# Substitutions in a nanobody designed against a plasmid maintenance system killer protein

The target is a plasmid maintenance system killer protein from Eubacteriales.

Target sequence: MTIIYDSTHMKKLCKDKKYALKAMDLIVYKKLSAIINFIENADSLLDIKNYPSFHFHDLDDEYKDQWAIYVGRTGYRIHIIPQDSNNKLIKKGDVTPYIKNIKIILIKEVSNHYDKQC

Starting nanobody, numbered sequentially along the chain: QVQLQESGGGLVQAGGSLKLSCTASGLTSSIKSMGWFRQIARKKREFVASILSPFNLTNYLDSVKGRFIISRDDAKNTLYLQMNSLKPEDTAVYYCAADTFAIASYGLDGADYWGQGTQVTVSS

The predicted pose of the binder on its target:
Amino acid sequence: MTIIYDSTHMKKLCKDKKYALKAMDLIVYKKLSAIINFIENADSLLDIKNYPSFHFHDLDDEYKDQWAIYVGRTGYRIHIIPQDSNNKLIKKGDVTPYIKNIKIILIKEVSNHYDKQC
Amino acid sequence: QVQLQESGGGLVQAGGSLKLSCTASGLTSSIKSMGWFRQIARKKREFVASILSPFNLTNYLDSVKGRFIISRDDAKNTLYLQMNSLKPEDTAVYYCAADTFAIASYGLDGADYWGQGTQVTVSS
Repeated sequence: MTIIYDSTHMKKLCKDKKYALKAMDLIVYKKLSAIINFIENADSLLDIKNYPSFHFHDLDDEYKDQWAIYVGRTGYRIHIIPQDSNNKLIKKGDVTPYIKNIKIILIKEVSNHYDKQC
Repeated sequence: QVQLQESGGGLVQAGGSLKLSCTASGLTSSIKSMGWFRQIARKKREFVASILSPFNLTNYLDSVKGRFIISRDDAKNTLYLQMNSLKPEDTAVYYCAADTFAIASYGLDGADYWGQGTQVTVSS
């Protein structure tokens, strides 16, 4: 799949170990890094949905149209926005009808469940 | 590892057009995102437009949408900004930015690679 990062901060949290360790423990970074590698090698969003430990689900309220991927048992999660191939964010409704055709995600934030954002 | 050089700036009357170019050299095959920013003296750089590989996903500042067209020639490693219907408020130094990761819109303000800038002046 293709990953788009919402900022260079988000890119560095996901791809730069030294940068990430200023904001998270090594165990959290290793699990985050493994999830990023899984996504990079996935065929579509269906592979993410079918991986049970991710607990892939949609979010409500201030995170409307965002989806979450759990970072193991760390209390961290990754917020994503699925995108279609027509340069449009999929912000409305359920992605289930399209899920095997979704090849692009935006990583919006990495947050501790008890904190808002890293 | 990547160097960027802008060209095509200059003086133009309001309503006129300019085409900016940004030529990349070095490890250019690794570039996933490119964009244009502009800066008026002593103000923060403002996002103008971006283009992301491999799907050529484009994004524009609302005030330039429909007037500016970002494009890219991979064979020449060159990014373009076609600027039409220019207004005096478009007067700025225009910078090319690039990153080896796909980075959305305004997030490219922290990109790893920047050009030196080219002056665009739009007279009333």

All structures and outcomes below are computed predictions that have not been verified by measurement.

(1) Changing the binder's Leu52 to Arg and Ile103 to Thr is predicted to be very harmful relative to the starting design, the initial reference. In the reference, Leu52 in CDR2 rests against target Ile4, and Ile103 in CDR3 lies across target Ser7, Thr8 and Lys11. The mutant cannot be placed reliably on the target. Both substitutions make a nonpolar contact residue more polar, and either could be responsible.

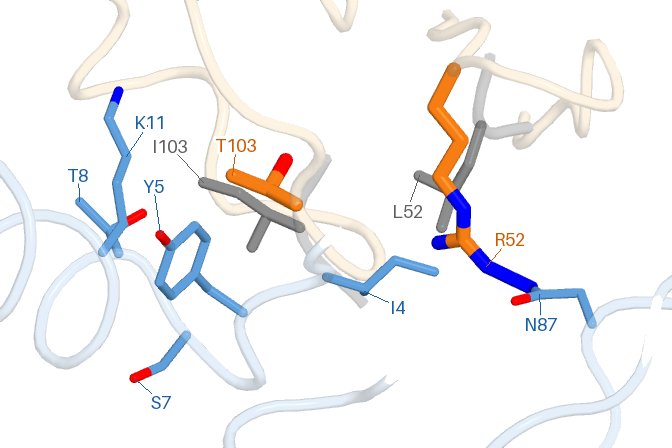
Leu52 to Arg and Ile103 to Thr near target Ile4, Ser7, Thr8 and Lys11, with old side chains gray, new ones orange and target residues blue. Dashes in these pictures mark polar contacts in a single prediction; a bond that most other predictions lack is treated as absent in the text.

(2) Leu57 to Ile with Ile103 to Ser is also predicted to be strongly harmful. The binder's Leu57, in CDR2, touches target Asn87 in the reference, but the mutant has no dependable binding geometry. Isoleucine preserves nonpolar character while moving the branch point, whereas serine removes most of the side chain at 103. The latter is the more drastic change, although the pairing does not isolate it.

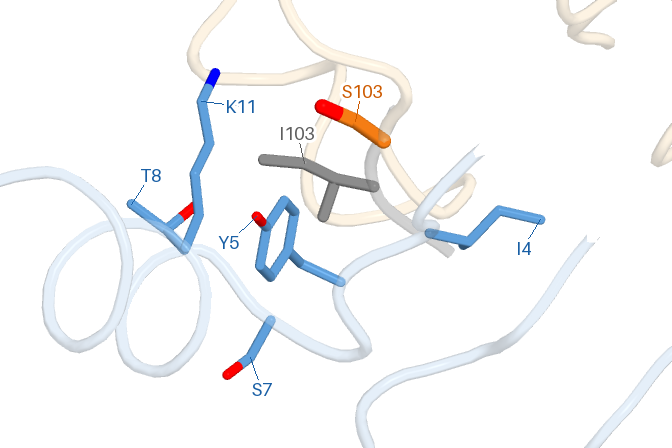
Ile103 to Ser beside target Ser7, Thr8 and Lys11.

(3) A large harmful effect is predicted for Leu57 to Ser with Phe101 to Thr. The original CDR3 phenylalanine lies against target Tyr5, Lys11 and Lys15, and the leucine against target Asn87. The mutant's position is uncertain, possibly because shortening a side chain in each loop leaves too little contact surface.

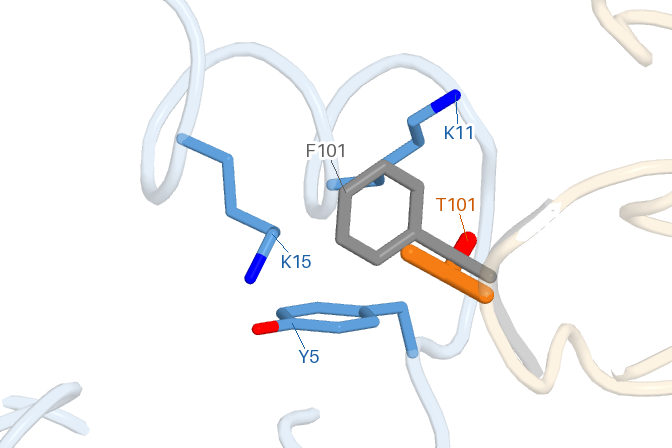
Phe101 to Thr beside target Tyr5, Lys11 and Lys15.

(4) The mutant combining Pro54 to Arg and Asp99 to Gly is predicted to be very harmful, and yields no trustworthy complex. The binder's Pro54 only grazes target Thr2, while Asp99 forms a salt bridge with target Lys11. Glycine cannot supply that charge pairing, and both substitutions may loosen their loops. The starting design remains the reference.

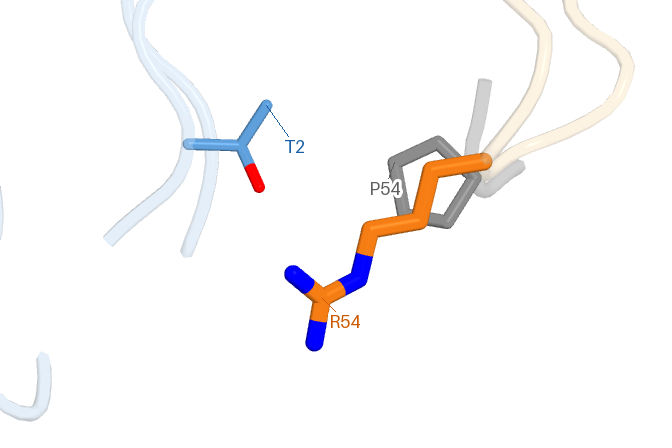
Pro54 to Arg near target Thr2, with the mutant superimposed on the reference pose.

(5) Leu57 to Met with Asn59 to Tyr is predicted to be helpful, and this mutant becomes the reference. Met57 retains the contact with target Asn87 and also reaches target Ile4. Tyr59 brushes the same isoleucine, where Asn59 had no consistent partner. In CDR3, Gly107 gains a backbone-to-backbone hydrogen bond with target Thr8. The longer, flexible methionine plausibly fits this nonpolar surface better, though its contribution cannot be separated from that of the tyrosine.

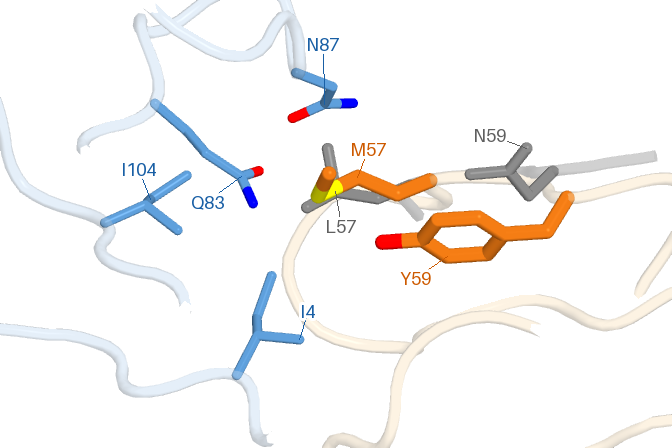
Leu57 to Met and Asn59 to Tyr near target Ile4, Gln83, Asn87 and Ile104.

(6) For Leu52 to Lys with Phe55 to Gln, the prediction is strongly harmful. Lys52 loses the leucine's contact with target Ile4. Phe55 lies against target Thr2 and Ile104, whereas Gln55 only skims Ile104. The binder's Met57 also leaves Ile4, and the Gly107 hydrogen bond disappears. New contacts from binder Ala104 to target Asp6 and binder Gly110 to target Thr8 do not compensate. Polar side chains appear poorly suited to covering these target isoleucines.

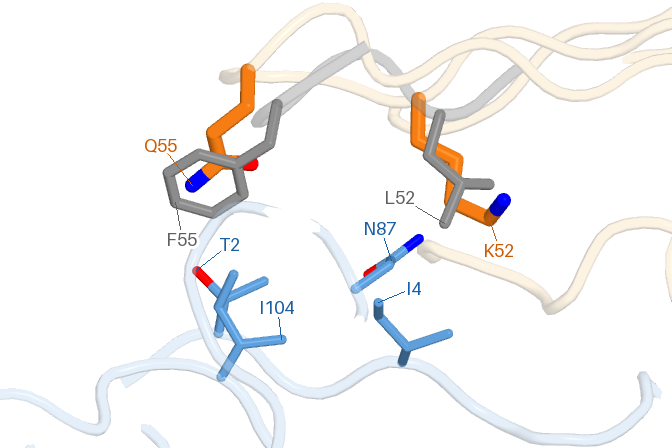
Leu52 to Lys and Phe55 to Gln near target Thr2, Ile4, Asn87 and Ile104.

(7) Met57 to His with Ile103 to Gln is predicted to be severely harmful. In the reference, the methionine spans target Ile4 and Asn87, and the isoleucine meets target Tyr5, Ser7, Thr8 and Lys11. No reliable placement emerges for the mutant. As in mutants 1 and 2, a polar residue at 103 accompanies the loss, which suggests a need for nonpolar bulk there, but again a CDR2 substitution may share the blame.

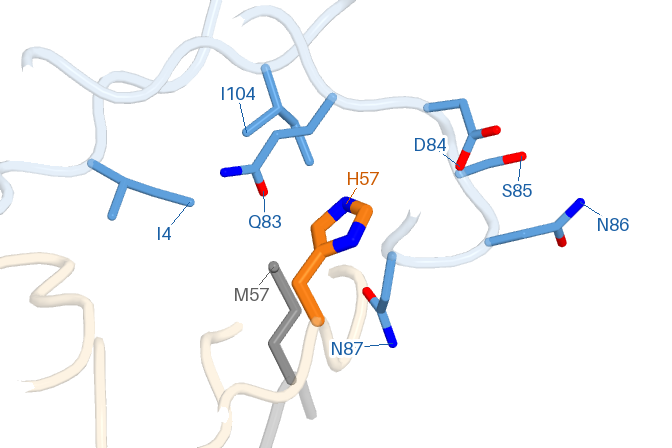
Met57 to His near target Ile4, Ser85, Asn87 and Ile104.

(8) Together, Tyr59 to Asp and Ala102 to Asn are predicted to be helpful, and both are carried forward in a new reference. The binder's residue 59 trades a marginal contact with target Ile4 for one with target Asn87. Asn102, like the alanine, rests against Ile4 and hydrogen-bonds backbone to backbone with target Tyr5. The larger differences lie elsewhere in the binder: Met57 reaches target Ile104 and Thr58 gains a backbone hydrogen bond to Asn87, while Gly107 loses its bond to target Thr8. The benefit may therefore come indirectly, from better seating of CDR2.

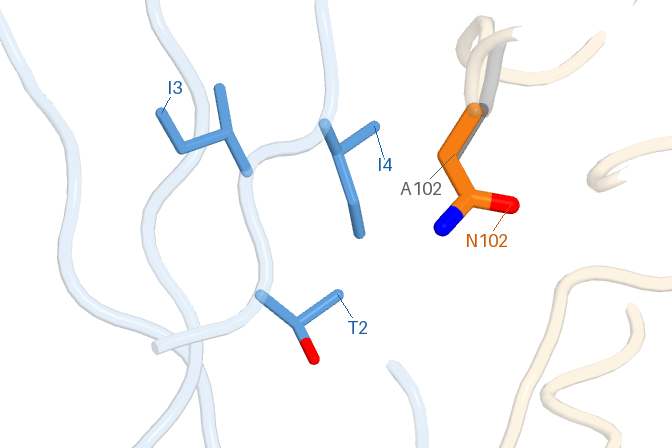
Ala102 to Asn beside target Thr2, Ile3 and Ile4.

(9) Substituting Thr58 to Asn and Ala111 to Tyr is predicted to be very harmful, leaving the complex poorly defined. In the reference, Thr58 makes its backbone hydrogen bond to target Asn87, and Ala111 in CDR3 lightly touches target Thr8. A backbone bond need not depend on the side chain, so these contacts do not explain the result, although a bulky ring at 111 could disturb the loop.

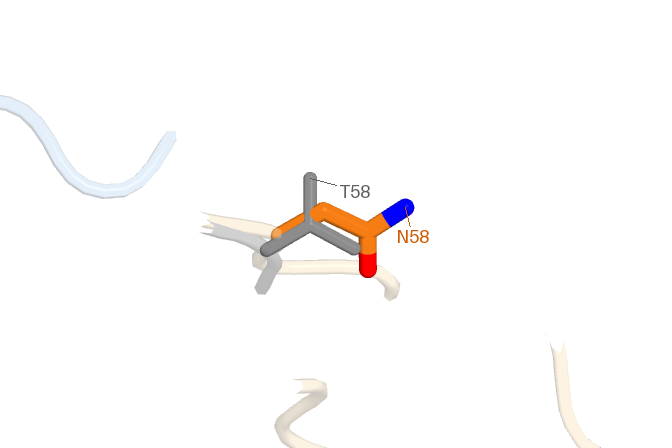
Thr58 to Asn, superimposed on the reference pose, with no target residue close enough to be drawn.

(10) Phe101 to Glu with Tyr106 to Ser is predicted to be helpful, making this mutant the reference. Glu101 keeps the contacts with target Tyr5 and Lys11 and converts the contact with target Lys15 into a salt bridge. The binder's Asp99 also settles against Lys11. The lysine pair probably favors the added negative charge, despite the like charge of target Glu40 nearby. Neither residue at binder position 106 contacts the target consistently, but an indirect contribution from serine remains possible.

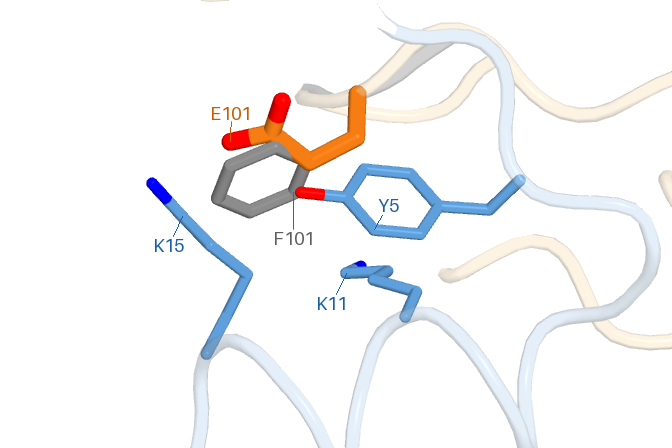
Phe101 to Glu beside target Tyr5, Lys11 and Lys15.

(11) Asp59 to Asn with Asn102 to Leu has a strongly harmful predicted effect. Asn59 loses the light contact with target Asn87, while Leu102 preserves both the contact with target Ile4 and the backbone bond to target Tyr5. Elsewhere in the binder, Phe55 shifts from target Ser85 to Thr2, Met57 leaves target Ile104, and Asp99 lies less closely against target Lys11. Gly110 gains a backbone hydrogen bond to target Thr8. The loops seem to be reseated less favorably, though the contacts do not show which substitution causes this.

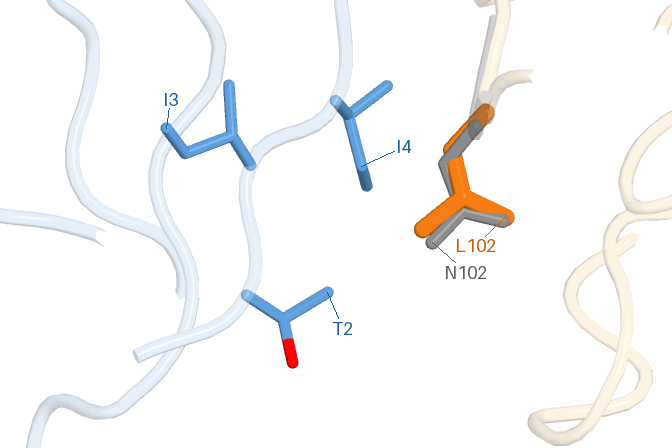
Asn102 to Leu beside target Thr2, Ile3 and Ile4.

(12) Introducing Ser53 to Leu and Gly110 to Tyr is predicted to be very harmful. Leu53 loses the serine's faint contact with target Thr2. Tyr110 makes a backbone hydrogen bond to target Thr8, which the glycine only grazes, and binder Gly107 bonds to Thr8 as well. In CDR2, however, Phe55 moves from target Ser85 toward Thr2 and Ile4, and Met57 loses target Ser85 and Ile104. The gains at Thr8 apparently do not offset this displacement.

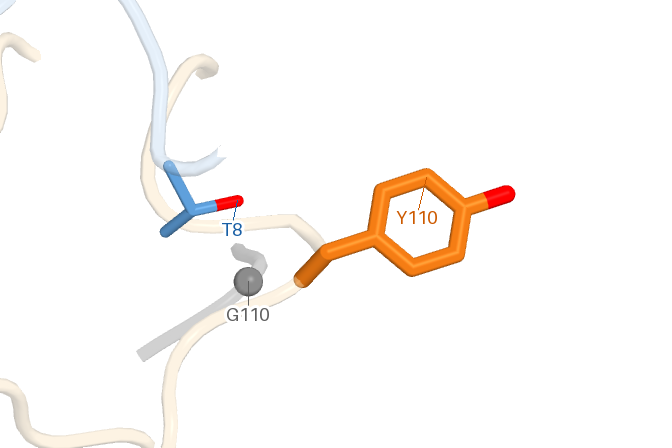
Gly110 to Tyr beside target Thr8.

(13) The prediction for Phe55 to Met with Gly110 to Ile is likewise very harmful. Ile110 rests against target Thr8 and makes a backbone hydrogen bond to it. Met55 keeps the phenylalanine's contact with target Ile104 but not with target Ser85, which the binder's Met57 also loses. Either removal of the aromatic ring or added bulk at 110 could account for this retreat from Ser85.

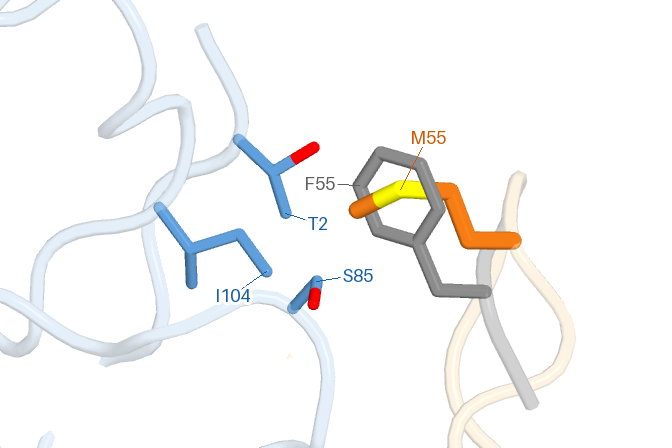
Phe55 to Met near target Thr2, Ser85 and Ile104.

(14) Glu101 to Val with Ala104 to His is predicted to be harmful, though less severely. Val101 still touches target Tyr5 and Lys11 and avoids repulsion from target Glu40, but it forfeits the salt bridge to target Lys15. His104 retains the alanine's backbone bond with Tyr5 and its contact with target Asp6. The binder's Phe55 and Met57 lose target Ser85, and Ile103 loses target Thr8, although Gly107 gains a hydrogen bond there. The missing salt bridge is a plausible cause, but the histidine may contribute.

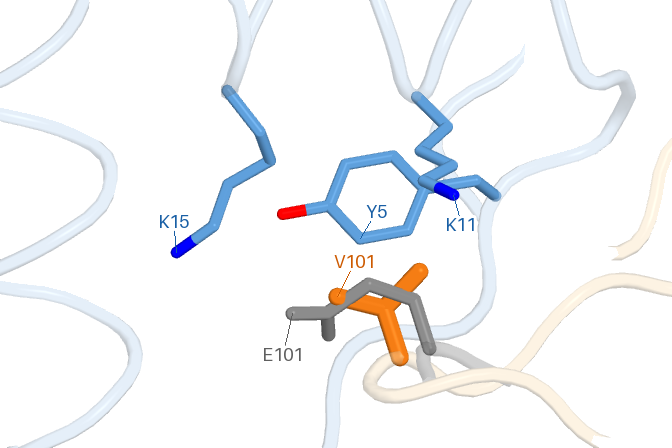
Glu101 to Val beside target Tyr5, Lys11 and Lys15.

(15) Ala104 to Tyr with Ala111 to Leu is predicted to be strongly harmful, and the mutant cannot be positioned with any certainty. The binder's Ala104 bonds to the backbone of target Tyr5 and adjoins target Asp6, while Ala111 just reaches target Thr8. Larger side chains may crowd CDR3 at either site, consistent with mutants 9 and 14.

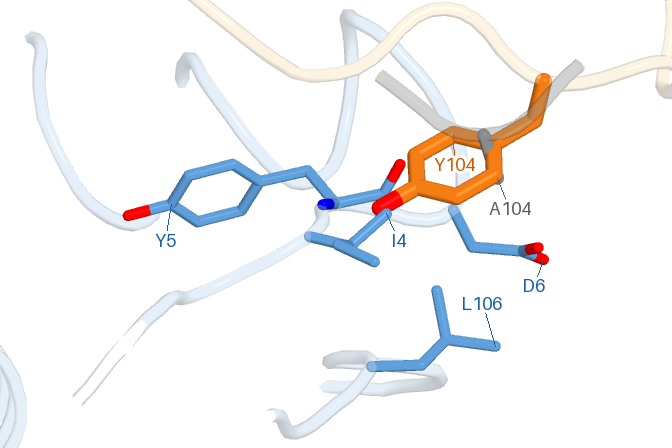
Ala104 to Tyr near target Ile4, Tyr5, Asp6 and Leu106, with the mutant superimposed on the reference pose.

Mutant 10 is the best design overall, predicted to be far better than the start and to form a well-defined interface. It carries Leu57 to Met, Asn59 to Asp, Phe101 to Glu, Ala102 to Asn and Tyr106 to Ser.

Final sequence: QVQLQESGGGLVQAGGSLKLSCTASGLTSSIKSMGWFRQIARKKREFVASILSPFNMTDYLDSVKGRFIISRDDAKNTLYLQMNSLKPEDTAVYYCAADTENIASSGLDGADYWGQGTQVTVSS

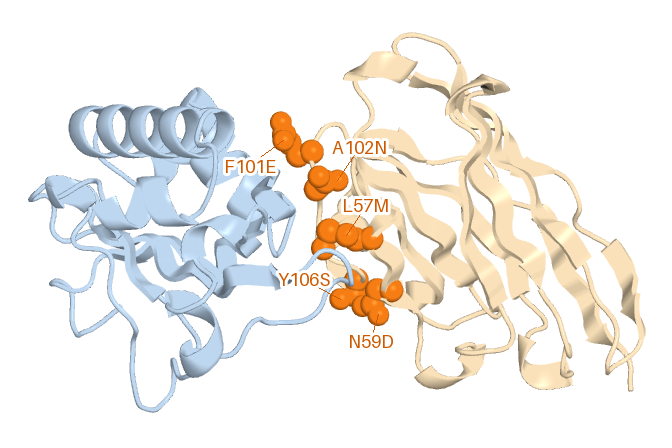
The final complex, with the target pale blue, the binder pale orange and side chains that differ from the start as orange spheres.

For this target, the predictions favor a nonpolar CDR2 surface: Leu52 against target Ile4, aromatic Phe55 against target Ser85 and Ile104, and flexible Met57 spanning these residues and target Asn87. In CDR3, they favor backbone hydrogen bonds from Asn102 and a small Ala104 to target Tyr5, with nonpolar Ile103 across target Tyr5, Ser7, Thr8 and Lys11. The target's lysines call for acidic partners, with Asp99 and Asp112 pairing with Lys11 and Glu101 with Lys15.

The predictions disfavor polar replacements at binder positions 52, 55, 57 and 103, loss of the acids at 99 and 101, and added bulk at 104, 110 and 111. Extra hydrogen bonds to target Thr8 do not appear to repay lost CDR2 contact with target Ser85 and Ile104. Because every mutant carries two substitutions, these preferences at individual positions remain inferences.